The binder in these designs covers a largely hydrophobic surface of a DUF5678 domain-containing protein from unclassified Candidatus Bathyarchaeota. That surface is built from the target's N-terminal helix, a later helix, and a β-strand with the loop leading into it. The binder is a nanobody, numbered sequentially along its chain, as is the target. All structures and binding outcomes here are computed rather than measured.

Target sequence: METEMVRSLARDSKWLTENYEKIQNSGNKVVVIKNEEVILETEDYEEMLALLEERNEDPAFLVIEVVPPKDAAFIL

Starting nanobody: QVQLVESGGGLVQPGGSLRLSCAASGFTISNARINWYRQVPGQGLEWVTSIIAGDYTFYADSVKGRFTVSRDNPKSTVSLQMNSLKPEDTGVYYCMALIFRGGFSLHWGQGTQVTVSS

At the outset, the binder's framework residues Tyr37, Trp47 and Trp108 cover target Met5, Val6 and Ala60. In CDR2, Tyr56 meets target Tyr45, and Phe58 meets target Leu49, Pro59 and Ile64. In CDR3, Phe104 and Leu106 rest on target Ser13 and Ala10. Each design is compared with the parent sequence, the best one so far.

## Design 1: positions 33 and 55

With arginine 33 to glutamine and aspartate 55 to glycine, predicted recognition of the target improves over the starting sequence. In CDR1, Arg33 only grazes target Val63 and Ile64, whereas Gln33 hydrogen-bonds to the backbone of target Leu62 and Ile64. A neutral amide plausibly suits this exposed strand edge. Binder Phe58, Leu98 and Phe104 also gain contacts. Position 55 makes no lasting contact either way, though its contribution cannot be separated. Both substitutions are kept.

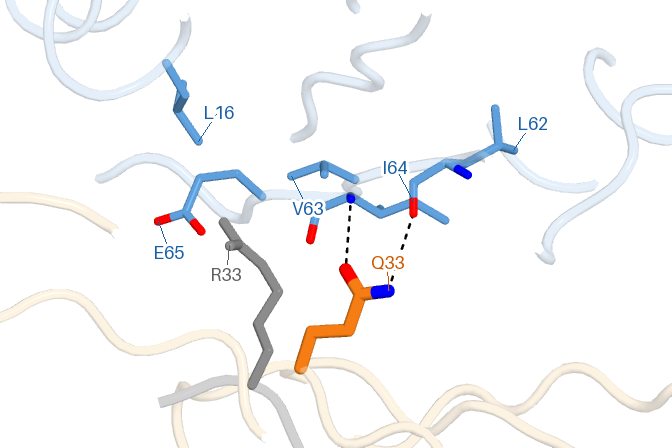
Arginine 33 to glutamine beside target Leu62, Val63 and Ile64, with the old side chain gray, the new one orange and target residues blue. Here and below, any dashes link polar atoms that lie close in one sampled model; the text follows the consensus of the predictions, so the two can differ.

## Design 2: positions 98 and 104

After leucine 98 to tyrosine and phenylalanine 104 to asparagine, the predicted affinity is far lower. Tyr98 extends from target Val63 to Leu9 and Ser13. However, Phe104 lies across target Ser13, Leu16, Thr17, Tyr20 and Glu65, with a backbone hydrogen bond to Thr17, and the small, polar Asn104 merely brushes the helix. That lost coverage probably matters. The parent sequence stays.

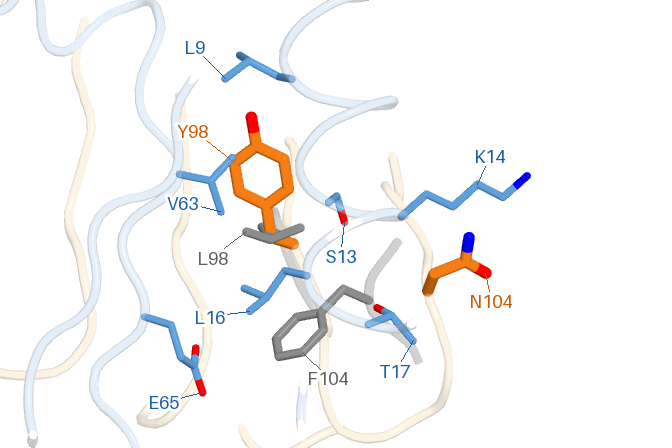
Leucine 98 to tyrosine and phenylalanine 104 to asparagine near target Leu9, Ser13, Thr17 and Val63.

## Design 3: positions 56 and 101

Changing tyrosine 56 to valine and arginine 101 to isoleucine seems to help predicted binding. Val56 touches the same target residues as the tyrosine, Tyr45 and Leu49, so a compact hydrophobic group appears sufficient. Position 101 stays off the target, and binder Phe58 loses target Met48. The contacts do not explain the gain. Both substitutions carry forward.

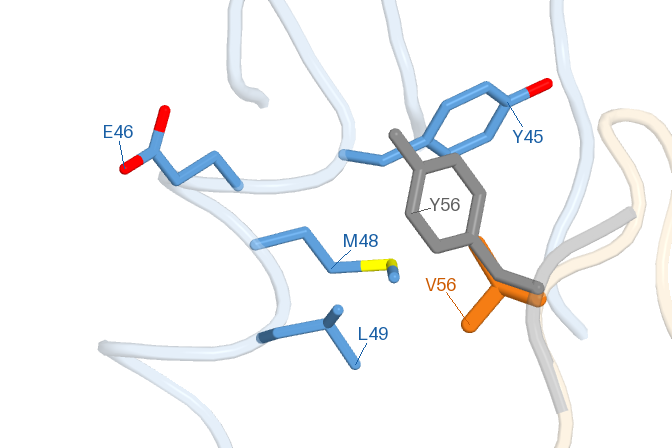
Tyrosine 56 to valine beside target Tyr45 and Leu49.

## Design 4: positions 104 and 105

In the phenylalanine 104 to leucine and serine 105 to leucine variant, predicted recognition is poorer. Leu105 settles against target Ser13 and Lys14, but Leu104 holds none of the ring's contacts, and binder Leu106 loses target Leu9. Hydrophobicity alone seems insufficient at 104. Neither substitution is kept.

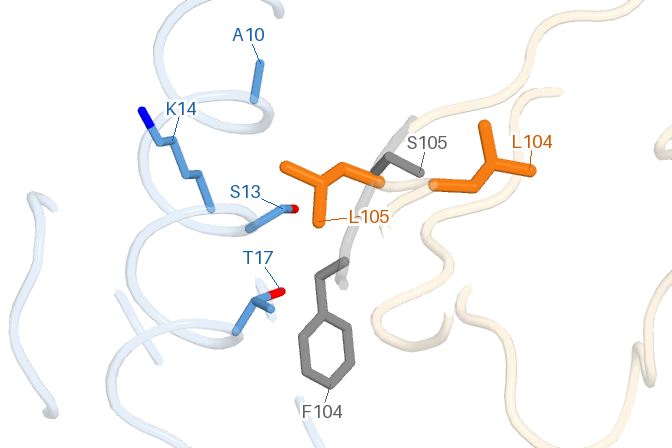
Phenylalanine 104 and serine 105 to leucine near target Ser13, Lys14 and Thr17, with the old binder overlaid on the new pose.

## Design 5: positions 100 and 103

After phenylalanine 100 to arginine and glycine 103 to tyrosine, the predicted affinity is higher. Phe100 has no stable contact, whereas Arg100 lies against target Tyr20; arginine's flat, charged end often pairs well with aromatic rings. Tyr103 packs against target Thr17, which glycine hardly reaches. Either could contribute, and this becomes the parent sequence.

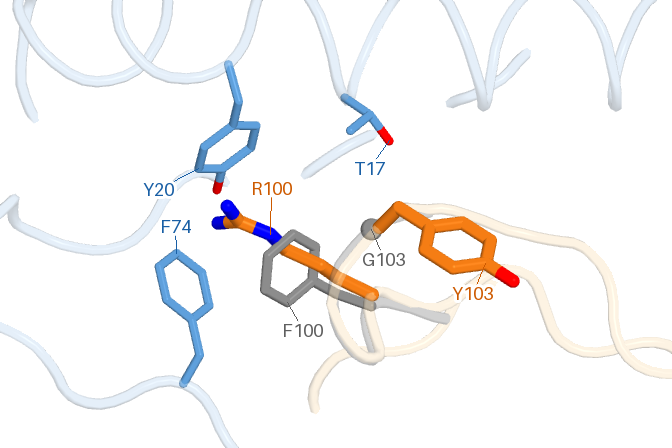
Phenylalanine 100 to arginine and glycine 103 to tyrosine near target Thr17 and Tyr20.

## Design 6: positions 52 and 56

Changing isoleucine 52 to leucine and valine 56 to phenylalanine seems to hurt predicted binding badly. In the parent sequence, Ile52 rests on target Ile64, and Val56 on target Tyr45 and Leu49. The variant has no reliable placement. Since tyrosine was accommodated at 56 earlier, suspicion falls more on the altered branching at 52. Both are discarded.

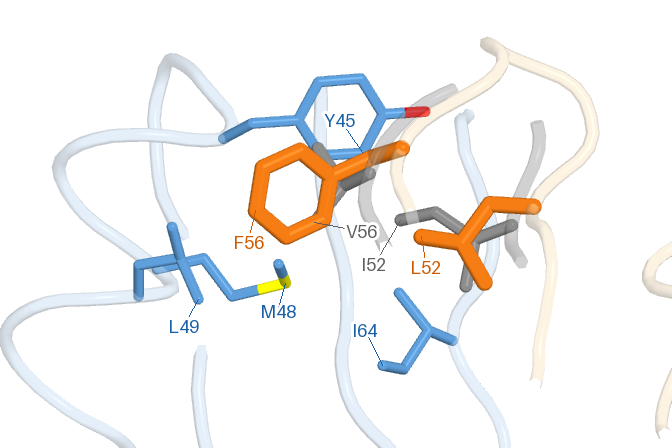
Isoleucine 52 to leucine and valine 56 to phenylalanine near target Tyr45, Leu49 and Ile64.

## Design 7: positions 50 and 58

In the serine 50 to proline and phenylalanine 58 to serine variant, predicted recognition is far poorer, with no dependable binding mode. Serine cannot replace a ring spanning target Leu49, Leu52, Pro59 and Ile64. Ser50 has no steady contact, but proline could distort the binder's own strand. The parent sequence stands.

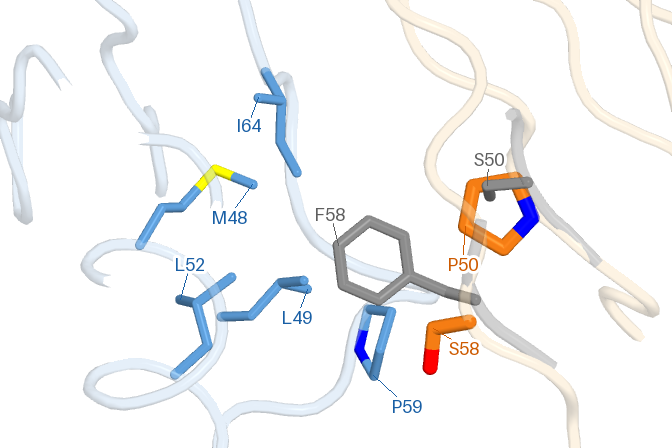
Serine 50 to proline and phenylalanine 58 to serine, overlaid on the earlier pose near target Leu49, Leu52, Pro59 and Ile64.

## Design 8: positions 28 and 100

After threonine 28 to phenylalanine and arginine 100 to tyrosine, the predicted affinity is about the same. Position 28 gives up only a glancing touch on target Ile75. Tyr100 meets target Tyr20 as arginine does, suggesting that the positive charge is dispensable. The parent sequence is retained.

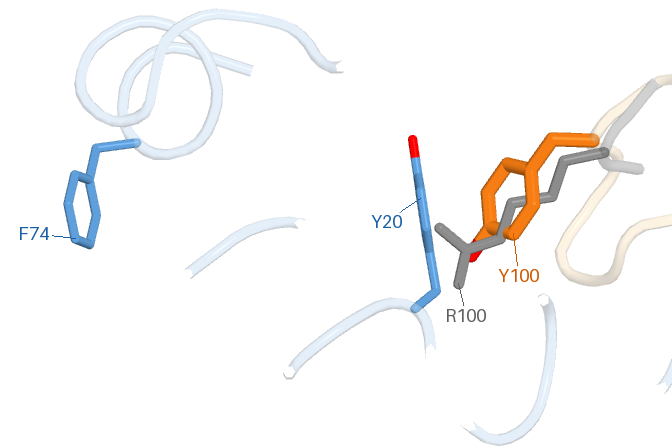
Arginine 100 to tyrosine near target Tyr20 and Phe74.

## Design 9: positions 52 and 58

Changing isoleucine 52 to leucine and phenylalanine 58 to histidine seems to hurt predicted binding severely, leaving the complex uncertain. Both original residues touch target Ile64. Histidine keeps a ring, but a smaller, more polar one that probably suits this greasy patch poorly. Leu52 may equally be responsible, and neither is kept.

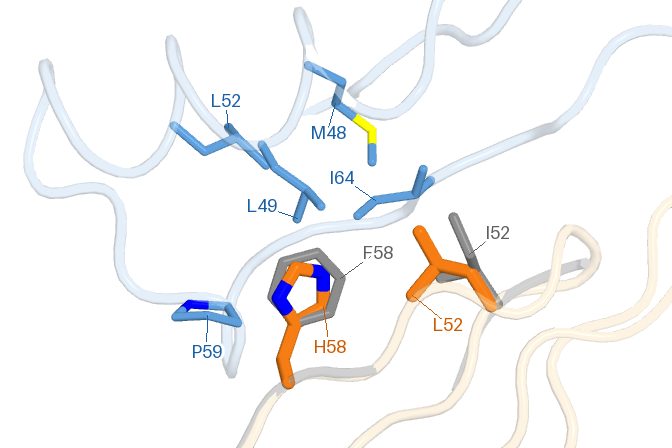
Isoleucine 52 to leucine and phenylalanine 58 to histidine, overlaid on the earlier pose near target Leu49, Pro59 and Ile64.

## Design 10: positions 52 and 100

In the isoleucine 52 to methionine and arginine 100 to tryptophan variant, predicted recognition is much poorer, and no trustworthy pose emerges. Flexible methionine may fit target Ile64 less snugly than isoleucine, or tryptophan may be too bulky beside target Tyr20. The parent sequence stays.

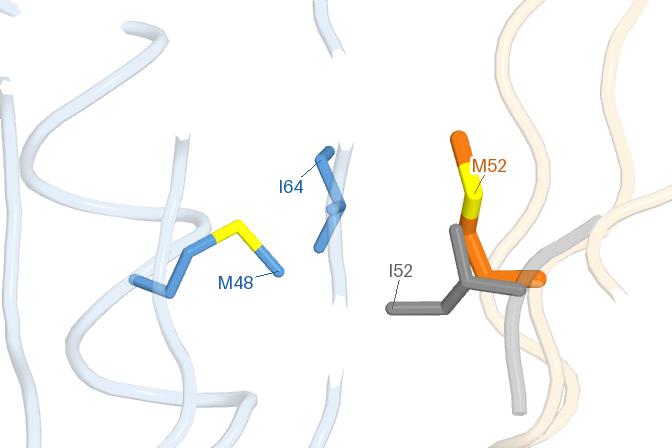
Isoleucine 52 to methionine near target Met48 and Ile64.

## Design 11: positions 53 and 98

After alanine 53 to threonine and leucine 98 to phenylalanine, the predicted affinity is far lower. Thr53 keeps target Val66 and adds a backbone hydrogen bond to target Tyr45. Phe98 keeps target Val63 and adds Ser13 and Leu16. These extra contacts do not explain the loss, although crowding by a ring at 98 would also fit design 2. Both are dropped.

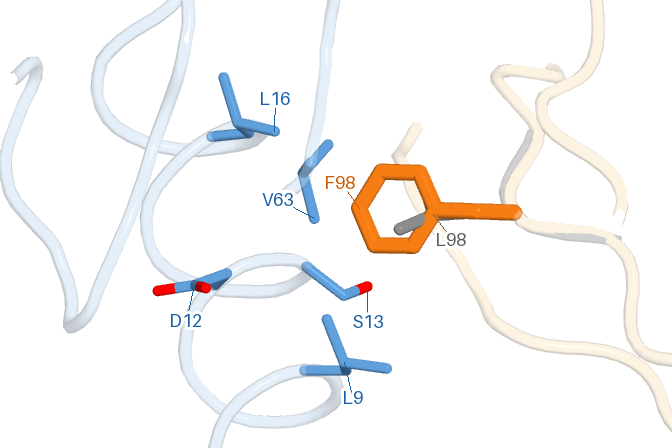
Leucine 98 to phenylalanine near target Ser13, Leu16 and Val63.

## Design 12: positions 52 and 103

Changing isoleucine 52 to asparagine and tyrosine 103 to phenylalanine seems to hurt predicted binding greatly, and the placement becomes unreliable. Position 103, which covers target Thr17 in the parent sequence, loses only a hydroxyl. A polar amide facing hydrophobic target Ile64 is the likelier problem. Neither carries forward.

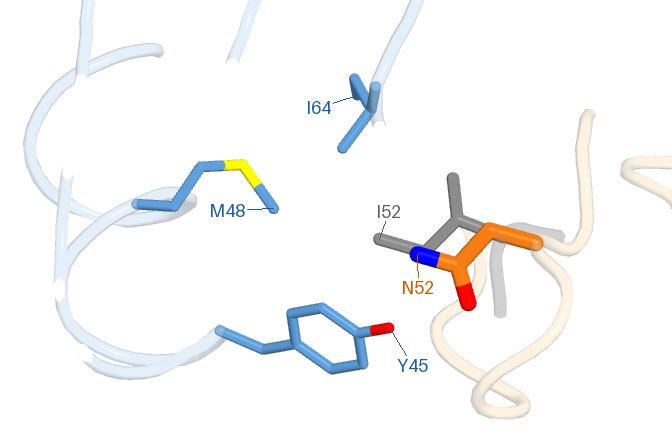
Isoleucine 52 to asparagine near target Tyr45, Met48 and Ile64.

## Design 13: positions 100 and 102

In the arginine 100 to isoleucine and glycine 102 to histidine variant, predicted recognition is poorer. The pose shifts: Ile100 leaves target Tyr20 for Ser13, Leu16 and Thr17, while His102 only skims Thr17. Binder Gln33 loses its hydrogen bond to target Leu62, and binder Leu98 and Tyr103 lose their packing. The new contacts apparently fail to compensate, so the parent sequence stands.

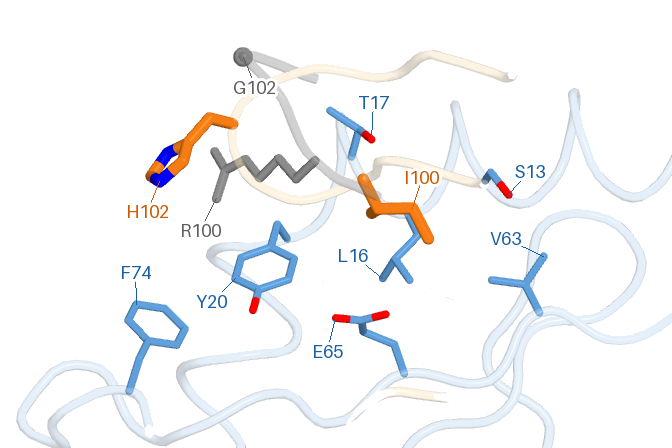
Arginine 100 to isoleucine and glycine 102 to histidine near target Ser13, Leu16, Thr17 and Tyr20.

## Design 14: positions 50 and 52

After serine 50 to histidine and isoleucine 52 to valine, the predicted affinity is far lower, with no well-defined complex. Valine retains β-branching but offers target Ile64 one carbon fewer, and histidine may crowd the space around position 50. Both are discarded.

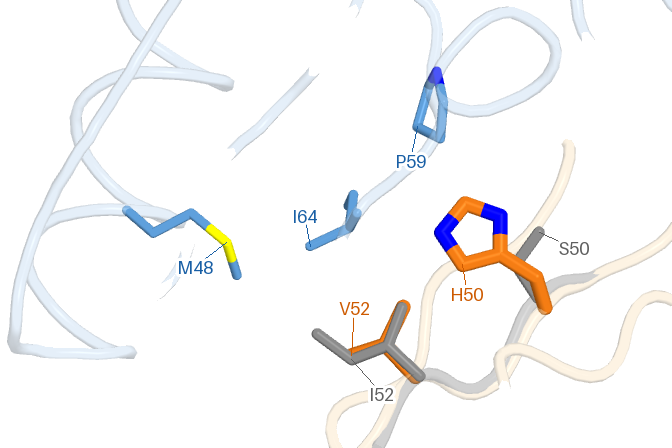
Serine 50 to histidine and isoleucine 52 to valine, overlaid on the earlier pose near target Met48, Pro59 and Ile64.

## Design 15: positions 103 and 106

Changing tyrosine 103 to glycine and leucine 106 to aspartate seems to hurt predicted binding. Gly103 gives up the packing on target Thr17. Asp106 scarcely reaches target Leu9 and Ala10, nonpolar residues that leucine covers and that offer a carboxylate little. The parent sequence stays.

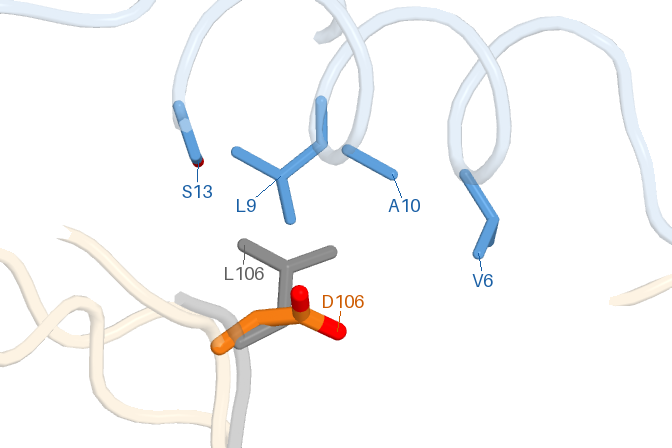
Leucine 106 to aspartate near target Leu9 and Ala10.

## Design 16: positions 28 and 58

In the threonine 28 to proline and phenylalanine 58 to leucine variant, predicted recognition is far poorer. Leu58 retains target Leu49 and Pro59 but loses Leu52 and Ile64, suggesting that this patch needs the ring's breadth. Pro28 has no lasting contact, though it could reshape CDR1. Neither is kept.

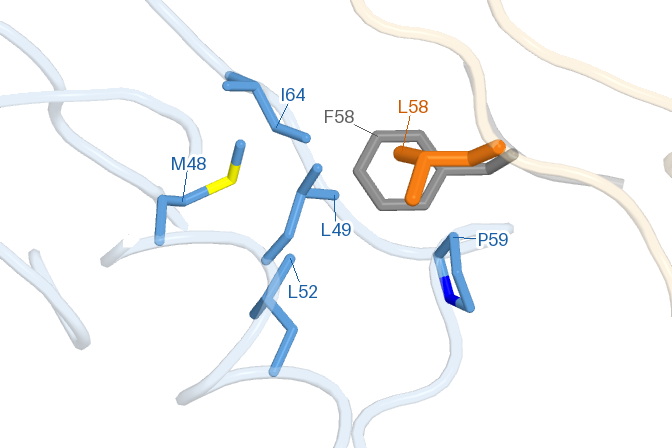
Phenylalanine 58 to leucine near target Leu49, Leu52, Pro59 and Ile64.

## Design 17: positions 33 and 104

After glutamine 33 to phenylalanine and phenylalanine 104 to leucine, the predicted affinity is far lower, and the pose is uncertain. A phenyl ring cannot make glutamine's hydrogen bonds to the target backbone, and leucine at 104 already failed to hold the target helix in design 4. The two losses may compound. Both are dropped.

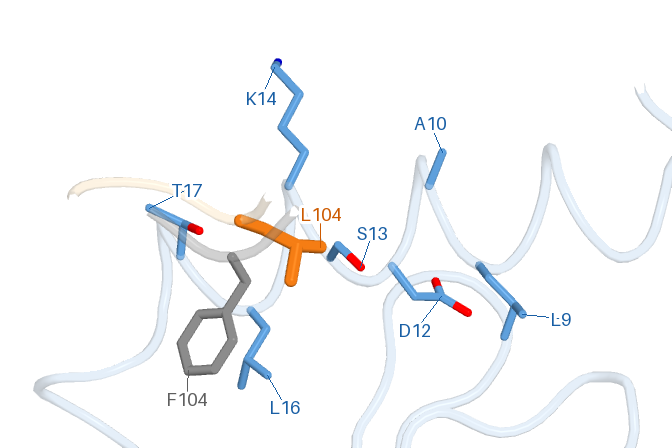
Phenylalanine 104 to leucine, overlaid on the earlier pose near target Ser13, Leu16 and Thr17.

## What the target asks of a binder

The best sequence is design 5, with a confidently modelled interface and far better predicted binding than the start. It carries Gln33, Gly55, Val56, Arg100, Ile101 and Tyr103.

Final nanobody: QVQLVESGGGLVQPGGSLRLSCAASGFTISNAQINWYRQVPGQGLEWVTSIIAGGVTFYADSVKGRFTVSRDNPKSTVSLQMNSLKPEDTGVYYCMALIRIGYFSLHWGQGTQVTVSS

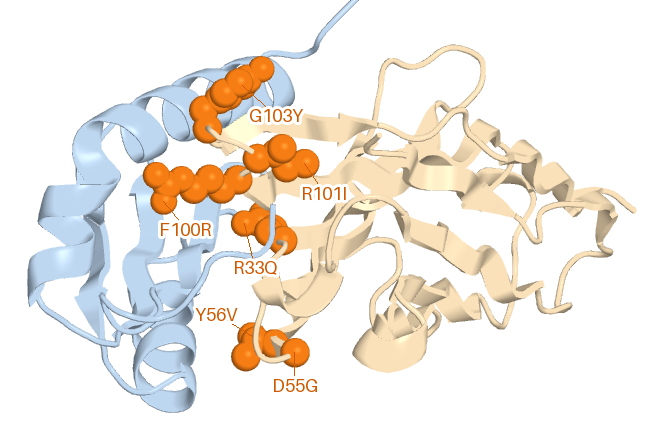
The final complex, with the target pale blue, the binder pale orange and side chains differing from the start as orange spheres.

Because substitutions come in pairs, single-position preferences are inferences. Along the target strand, the predictions favor a hydrogen-bonding amide at binder position 33, isoleucine at 52 against Ile64, alanine at 53 against Val66, and leucine at 98 against Val63. On the target's later helix, they favor phenylalanine at binder position 58 across Leu49 and Leu52, with valine sufficient at 56.

On the N-terminal helix, they favor binder Phe104 spanning target Ser13 to Tyr20, arginine or tyrosine at 100 facing target Tyr20, Tyr103 over target Thr17, and Leu106 over target Leu9 and Ala10. The unchanged framework aromatics cover target Met5 and Val6.

The predictions argue against replacing binder Ile52, even conservatively, removing the phenyl rings at 58 or 104, putting a ring at 98, or placing polar groups on the hydrophobic patches. Extra contacts alone do not guarantee better predicted binding.